The target was the ribonuclease VapC from a Flavobacteriales bacterium.

Target sequence: MNGERIVVDTSALVDYAKGVPEVAARIEGFEAHISIITEIEFLAWPGMSEERMPDAHAFLREFYSTGISDSIRDLAALLKRNHKLKLPDAIIAATARHLKAPLLTRDKGFNRIAEQVEVRLV

Starting minibinder sequence: GTEEKIKLLASEGNKRVFMYFVRIKRGKVTREYFIFFLLKKNSNGEWSVVRERVFKREITPDHEGDYFPITERLSKEAFAKLAKRLIKLAEEVN

In silico complex, binder last:
């Protein structure tokens, strides 16, 4: 049942969780991956109450989760150094590059690495 | 009262994504649900519903809540009726 592999960043994941239909249309039917960084940022999002935590964890379990391997660490360091990315963004971008998958995001700042990662703005 | 809406969000090859919206007003509390349905067409040309994702919010006079994903699902009976309707709609898109 898995389609094309994509990496979903924190901005896109948050709007998906809010039920934004345009974002949902870009995620449903894809093999959706998230970085451990995105999981942390999602769980730390300002609207994340204790009451929502069980539902938040259940939601996150429906995605393929990727930790920070040696390869991702090294690539993130390179991307951060060469393109002035904030550390979380560098790790997310490195994850997309490592998986050879497009990055779905609402953050236009990722356009600075479009030569390194296929960026899909939503 | 009760308000319902179905909308096609994506149509590509053997994939359809529908949104089902329902709003239920009971006294001063309004509950709204978005349900995203993923339909896939198999090698025999038959559509089926392969996934539902349910998002819910509550609205009261004092507070308009944000949508959030929940683990609650449609009853088996409600799902079966809606799936049949969605499959017909998926066939009609072509």
């Amino acid at each position: 049942m898995n389609g094309e592999r994509i990496v979903v960043d924190t901005s896109a994941l948050v709007d998906y969780a809010k039920g934004v239909p345009e974002v949902a249309a870009r995620i449903e039917g894809f093999e959706a991956h998230i970085s451990i960084i995105t999981e942390i940022e999602f769980l730390a999002w300002p609207g994340m109450s204790e009451e929502r935590m069980p539902d938040a964890h259940a939601f996150l379990r429906e995605f393929y989760s990727t930790g920070i391997s040696d390869s991702i660490r090294d690539l993130a360091a390179l991307l951060k150094r060469n393109h002035k990315l904030k550390l979380p963004d560098a790790i997310i971008a490195a994850t997309a590059r490592h998986l050879k998958a497009p990055l779905l995001t609402r953050d236009k700042g990722f356009n600075r690495i479009a030569e390194q990662v296929e960026v899909r703005l939503v | 009262g009760t308000e319902e809406k179905i909308k096609l969000l994506a149509s590509e090859g053997n994939k359809r994504v529908f949104m089902y919206f329902v709003r239920i007003k009971r006294g001063k509390v309004t509950r709204e649900y978005f349900i995203f349905f993923l339909l896939k067409k198999n090698s025999n040309g038959e559509w089926s519903v392969v996934r539902e994702r349910v998002f819910k919010r509550e609205i009261t006079p004092d507070h308009e809540g944000d949508y959030f994903p929940i683990t609650e699902r449609l009853s088996k009976e409600a799902f079966a009726k809606l799936a049949k309707r969605l499959i017909k709609l998926a066939e009609e898109v072509n």

All structures and effects described here were predicted by computation, and none was measured experimentally.

The first round introduced Phe36Asn, Thr71Arg and Glu91Lys into the binder. Phe36, on the third strand, had rested against target Gly19, Pro21 and Ala24. The backbone of loop residue Thr71 had hydrogen-bonded to target Asp55, and helical Glu91 had no steady contact. Predicted affinity rose, and this design became the incumbent. Asn36 lay against target Glu28, while Arg71 kept the backbone bond, added a salt bridge to Asp55 and packed along target Pro54, Asp55 and Ala58. Lys91 stayed off the interface. The new charge pair may have helped, but its contribution was not isolated.

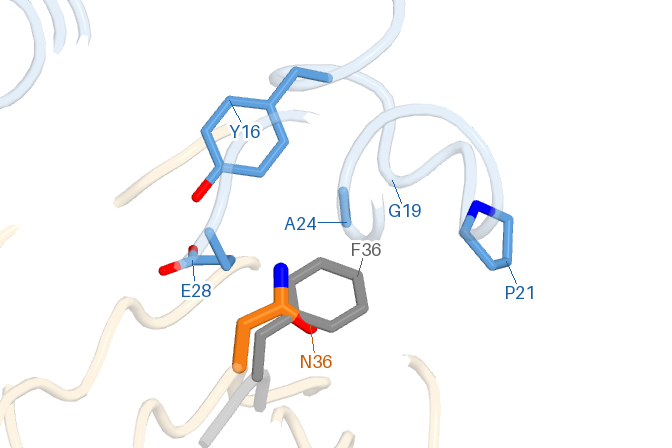
Phe36Asn near target Gly19, Pro21, Ala24 and Glu28, with the old side chain in gray, the new in orange and target residues in blue. Here and below, any dashes link polar atoms that lie close in one sampled model; the text goes by what most predictions agree on, which may be fewer bonds.

Round two combined Lys40Asp, Phe55Tyr and Phe68Tyr. Binder Lys40 had bonded to the backbone of target Met1, and Phe55, on the fourth strand, had covered target Tyr16, Ala17 and Phe59. Loop residue Phe68 had nestled among target Phe42, Trp45, Met48, Arg52, Asp55 and Ala56. Predicted affinity fell sharply. Tyr68 retained only Arg52, Tyr55 traded Phe59 for contacts along target residues 16 to 19, and Asp40 merely leaned on Met1. A largely nonpolar pocket may have had no room for the hydroxyl of Tyr68, although the other replacements could have contributed.

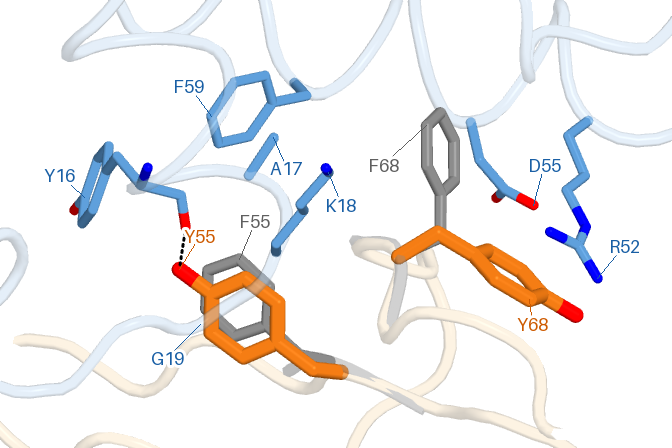
Phe68Tyr and Phe55Tyr with target Tyr16, Ala17, Arg52, Asp55 and Phe59.

Ala10Val, Val17Pro and Asn36Leu followed in round three. Binder Ala10 had grazed target Ala25, while Val17, on the second strand, and Asn36 had both touched target Glu28. The result was a fall in predicted affinity. Pro17 still met Glu28, Leu36 also reached target Tyr16 and Ala24, and Val10 had no stable partner. Proline lacks a backbone amide hydrogen and may have disturbed the sheet, offsetting any benefit from leucine.

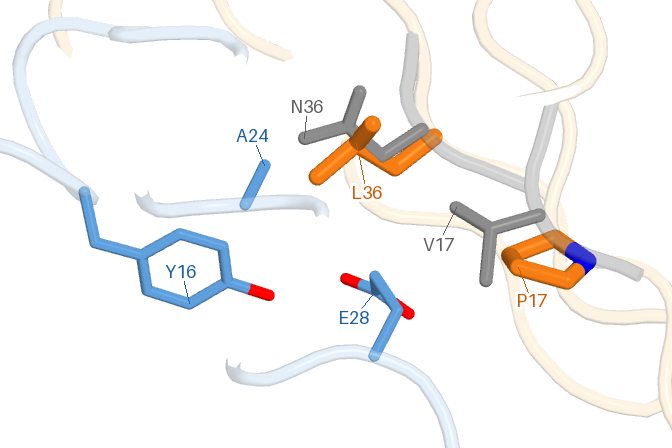
Asn36Leu and Val17Pro beside target Tyr16, Ala24 and Glu28.

Round four made the single replacement Phe34Lys on the third strand, where the ring had lain against target Gly19. Predicted affinity rose, and the variant took over as incumbent. Lys34 preserved that packing and added a hydrogen bond to the Gly19 backbone. An amine able to reach an exposed carbonyl probably suited this target loop better than a nonpolar ring.

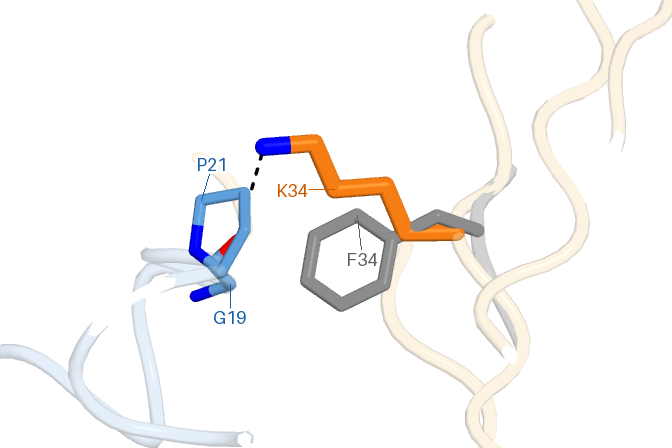
Phe34Lys next to target Gly19 and Pro21.

In round five, the binder loop received Tyr67Phe, Pro69Val and Arg71Thr. Tyr67 had packed against target Lys18, Pro69 against target Ala17 and Phe59, and Arg71 had been paired with target Asp55. Predicted affinity held steady, so the incumbent remained. Phe67 made only glancing contacts, Val69 kept proline's partners and added a backbone bond to Ala17, and Thr71 hydrogen-bonded to Asp55. The salt bridge thus appeared dispensable, at least when other bonds could compensate.

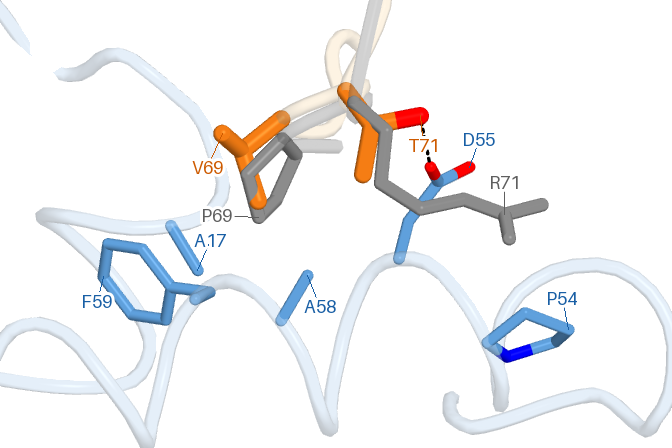
Arg71Thr and Pro69Val with target Ala17, Pro54, Asp55, Ala58 and Phe59.

Round six brought Phe55Gly, Phe68Trp and Arg71Trp. Binder Phe55 had covered target Tyr16, Ala17, Gly19 and Phe59, Phe68 had filled the pocket by target Phe42, and Arg71 had engaged target Asp55. Predicted affinity dropped steeply. The complex could not be modelled reliably, so no new contacts could be assigned. Removing one ring while enlarging two other side chains plausibly spoiled the fit.

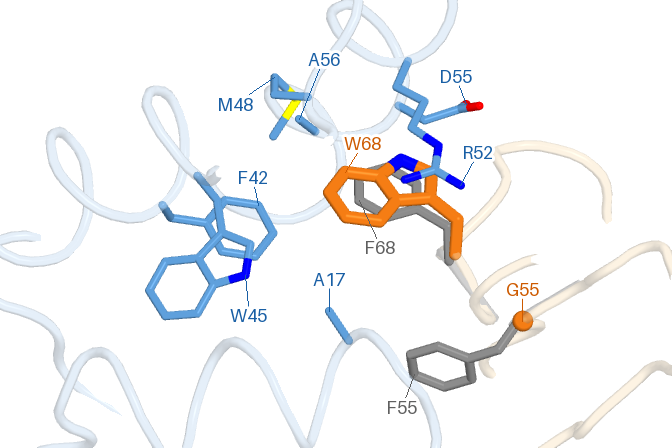
Phe68Trp and Phe55Gly shown with target Ala17, Phe42, Trp45 and Met48.

Val17Lys, Lys34Asn and Arg51Gln made up round seven. Binder Val17 had touched target Glu28, Arg51 had formed a salt bridge with it, and Lys34 had bonded to target Gly19. A large fall in predicted affinity followed. Lys17 formed its own salt bridge with Glu28, but Asn34 and Gln51 had no lasting contacts, and nearby packing against target Ala25 and Gly29 disappeared. The new charge pair apparently could not repay these losses.

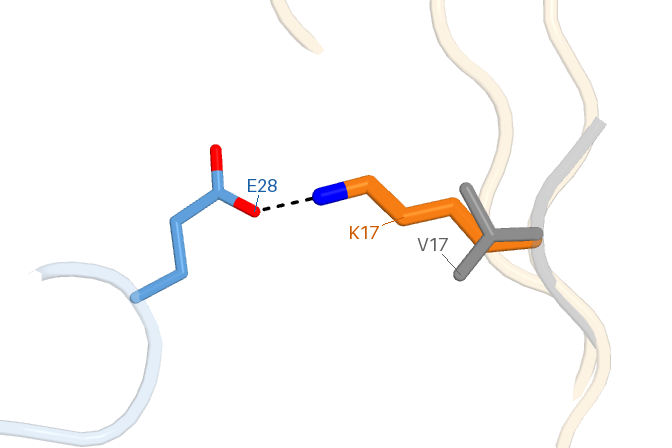
Val17Lys at target Glu28, with the old binder laid onto the new pose.

Round eight tested Asp66Glu, at a loop position whose backbone had hydrogen-bonded to target Arg52. Predicted affinity was essentially unchanged. Glu66 only brushed target Lys18, Trp45 and Arg52, suggesting that the backbone bond mattered little.

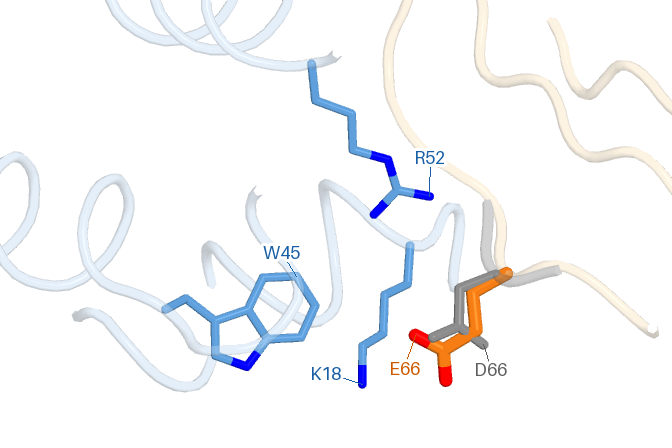
Asp66Glu near target Lys18, Trp45 and Arg52.

Round nine joined Lys15Arg, Asp66Ile and Tyr67Phe. Binder Lys15, on the second strand, had bonded to the backbone of target Gly29, Asp66 had engaged target Arg52, and Tyr67 had touched target Lys18. There was no clear change in predicted affinity. Arg15 bonded to the backbone of target Ala25 and Glu28 and touched Phe30, Ile66 packed against target Trp45 and Arg52, and Phe67 stayed on Lys18. These exchanges seemed roughly equivalent, and the incumbent was kept.

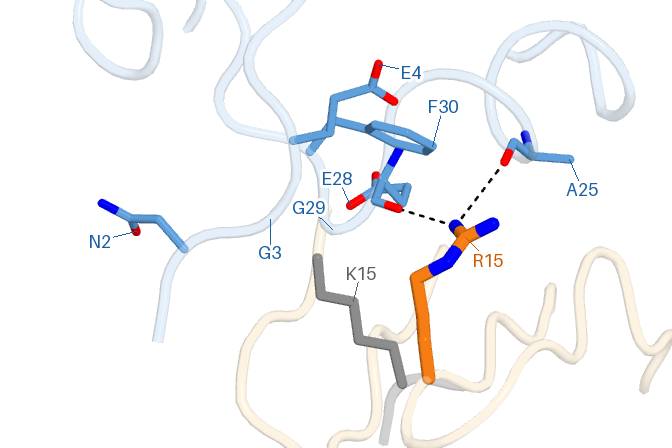
Lys15Arg among target Ala25, Glu28, Gly29 and Phe30.

Val17Tyr stood alone in round ten, replacing the valine that lay against target Glu28. Predicted affinity fell a long way. Tyr17 touched both Glu28 and Gly29, but binder Leu9, Lys15 and Asn36 lost their packing against target Ala25, Gly29 and Glu28, respectively. The bulky ring probably held the surrounding sheet away from the target.

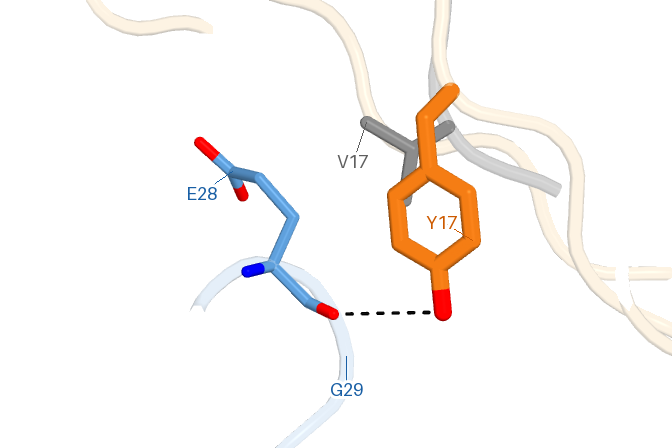
Val17Tyr against target Glu28 and Gly29.

Round eleven examined Tyr67Glu, where the aromatic ring had rested on target Lys18. Predicted affinity declined. Glu67 still touched Lys18 but formed no salt bridge, while binder Lys34 and Phe55 lost packing against target Gly19 and Phe59. A ring lying along the lysine's hydrocarbon chain seemed more useful than an opposite charge.

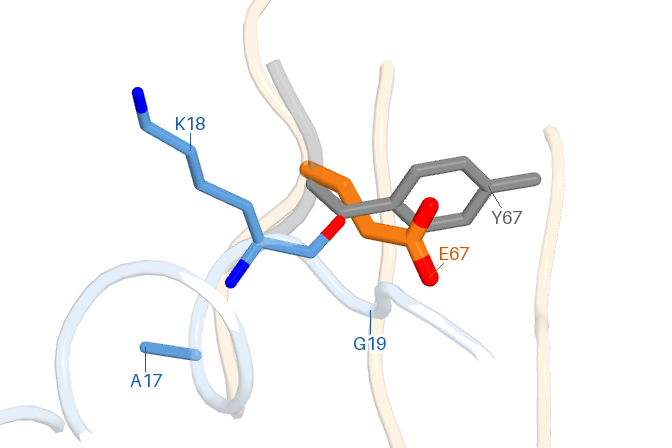
Tyr67Glu beside target Ala17, Lys18 and Gly19.

In round twelve, Tyr67Phe was made by itself at the same contact with target Lys18. Predicted affinity stayed level, and the incumbent stood. Phe67 preserved the packing, which suggested that the hydroxyl contributed little.

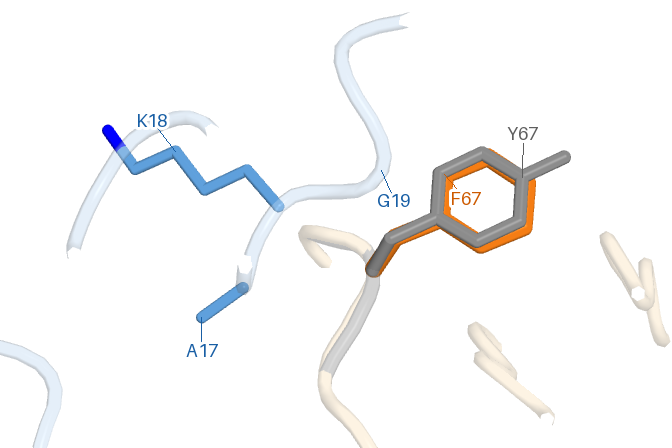
Tyr67Phe beside target Ala17, Lys18 and Gly19.

Round thirteen applied Leu38Ala, Asp66Thr and Phe68Met. Binder Leu38, on the third strand, had packed against target Gly29, Asp66 had bonded to target Arg52, and Phe68 had occupied its pocket. The fall in predicted affinity was large. Ala38 scarcely reached the target, and Thr66 touched target Lys18. Met68 kept target Trp45, Met48 and Arg52 but lost Phe42, Asp55 and Ala56. Since position 66 had tolerated other residues, the poorly filled pocket and the shortened side chain at 38 were the likelier causes.

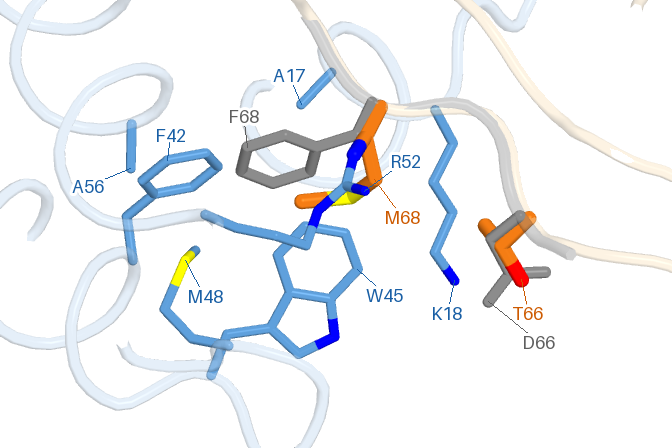
Phe68Met and Asp66Thr with target Lys18, Phe42, Trp45, Met48 and Arg52.

Phe37Leu, in round fourteen, altered a third-strand residue with no steady target contact. Predicted affinity hardly moved. Leu37 likewise stayed clear of the target, as expected of a side chain on the opposite face of the strand from binder positions 36 and 38.

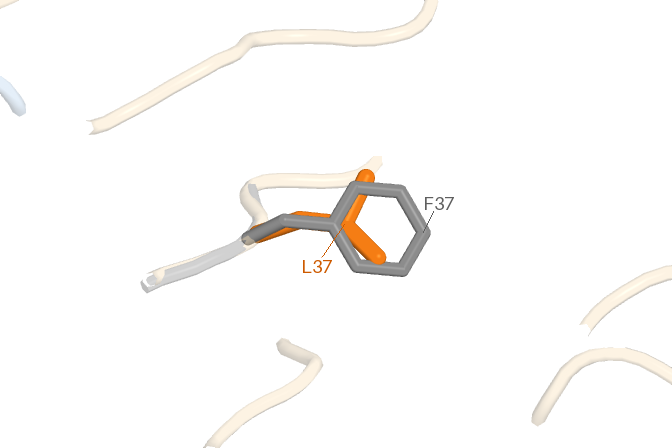
Phe37Leu, with no target residue close enough to be drawn.

Round fifteen combined Asn36Phe, Arg53His and Tyr67Phe. Binder Asn36 had touched target Glu28, and Tyr67 target Lys18. Arg53, on the fourth strand, had hydrogen-bonded to target Tyr16 and formed salt bridges with target Glu28 and Glu62. Predicted affinity rose, and all three replacements passed into the new incumbent. The restored Phe36 spanned target Gly19, Pro21, Ala24 and Glu28, and binder Met19 now reached Pro21. His53 hydrogen-bonded to Tyr16 and Glu28, while Phe67 remained on Lys18. Because Tyr67Phe alone had been neutral, the gain probably came from position 36, position 53 or both. The compact histidine may have complemented the returning ring.

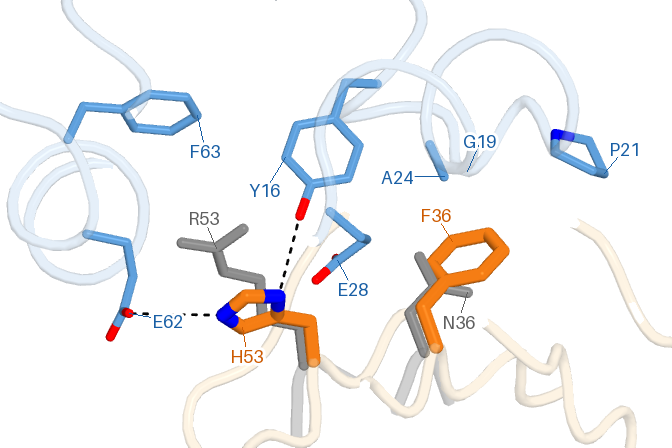
Arg53His and Asn36Phe with target Tyr16, Pro21, Ala24, Glu28 and Glu62.

Round sixteen introduced Ala10Arg, Arg51Asp and Pro69Gly. Binder Ala10 had lightly touched target Ala25, Arg51 no longer had a steady partner, and Pro69 had packed against target Ala17 and Phe59. Predicted affinity fell. Arg10 bonded to the backbone of target Ala25 and Glu28, but Asp51 placed a negative charge near Glu28. Gly69 gained a backbone bond to Ala17 while giving up its packing. Repulsion and a looser loop were both plausible causes.

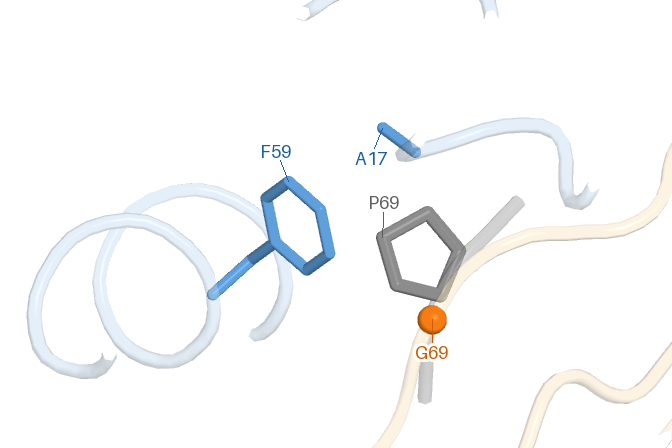
Pro69Gly near target Ala17 and Phe59.

Round seventeen changed that proline alone, as Pro69Lys, again at the contact with target Ala17 and Phe59. Predicted affinity remained about the same, and the incumbent was retained. Lys69 packed against Phe59 and made the backbone bond to Ala17. Like valine, it kept the contact with Phe59 that glycine had lost, which may explain why it was tolerated.

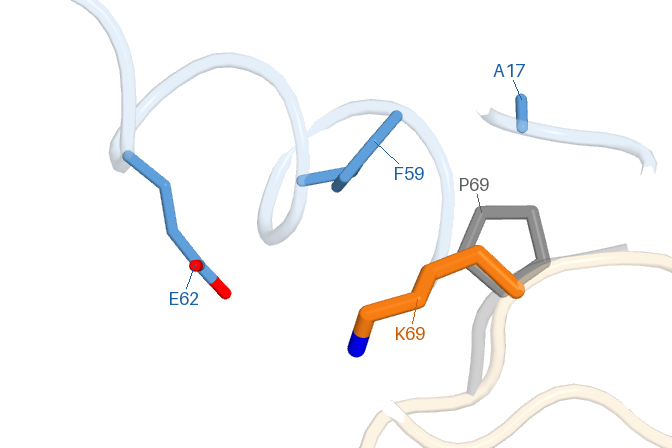
Pro69Lys with target Ala17, Phe59 and Glu62.

Val17Asn, Arg51Leu and Phe67Trp were made in round eighteen. Binder Val17 had touched target Glu28, Phe67 had rested on target Lys18, and Arg51 had no stable contact. Predicted affinity plunged. No trustworthy arrangement of the complex emerged, so contacts could not explain the result, although the earlier sensitivity of position 17 made it a suspect.

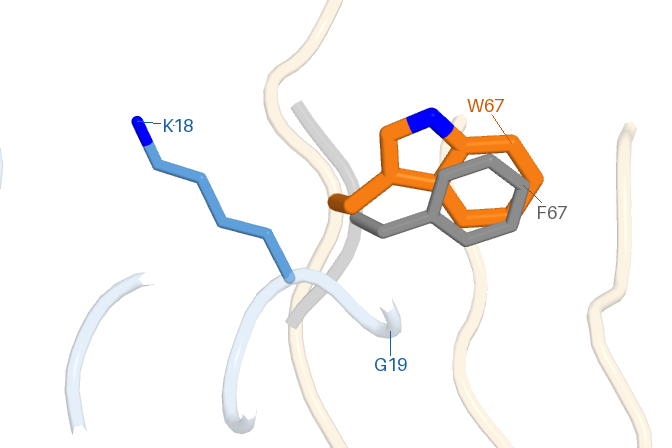
Phe67Trp near target Lys18 and Gly19.

The best design overall came from round fifteen. It carried Phe34Lys, Arg53His, Tyr67Phe, Thr71Arg and Glu91Lys, with position 36 returned to phenylalanine. Its interface was modelled with confidence, and its predicted affinity was far above that of the starting binder.

Final sequence: GTEEKIKLLASEGNKRVFMYFVRIKRGKVTREYKIFFLLKKNSNGEWSVVREHVFKREITPDHEGDFFPIRERLSKEAFAKLAKRLIKLAKEVN

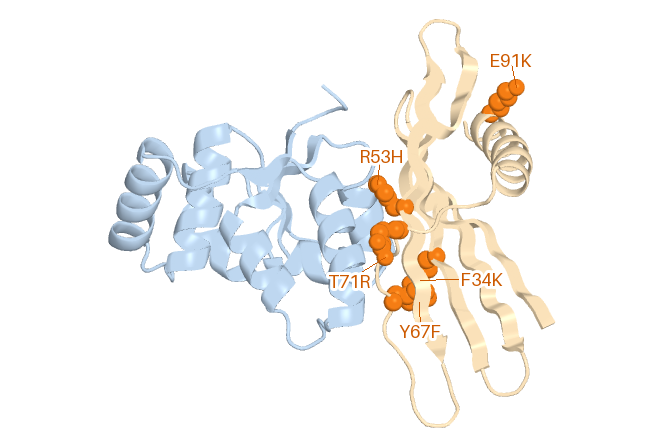
The whole final complex, with the target in pale blue, the binder in pale orange and side chains differing from the start as orange spheres.

The predictions favored a binder that met this target with both a sheet and a loop. In the loop, Phe68 filled the pocket lined by target Phe42, Trp45, Met48 and Ala56, and every design that replaced it fared much worse, though always alongside other changes. Position 67 suited phenylalanine or tyrosine against target Lys18, and position 69 a side chain able to reach target Phe59. Arginine or threonine at 71 could engage target Asp55, while position 66 was permissive.

On the sheet, the predictions favored a compact valine at 17 beside target Glu28 and a lysine at 34 bonding to the backbone of target Gly19. With less direct evidence, they supported Phe55 over target Tyr16, Ala17 and Phe59, Leu38 on target Gly29, and Phe36 across target Pro21 and Ala24 together with His53 bonding to Tyr16 and Glu28. The clearest things to avoid were a bulky ring at binder position 17 and glutamate at 67. Proline at 17, glycine at 55 or 69, and an acidic residue close to target Glu28 appeared only in combinations whose predicted affinity fell.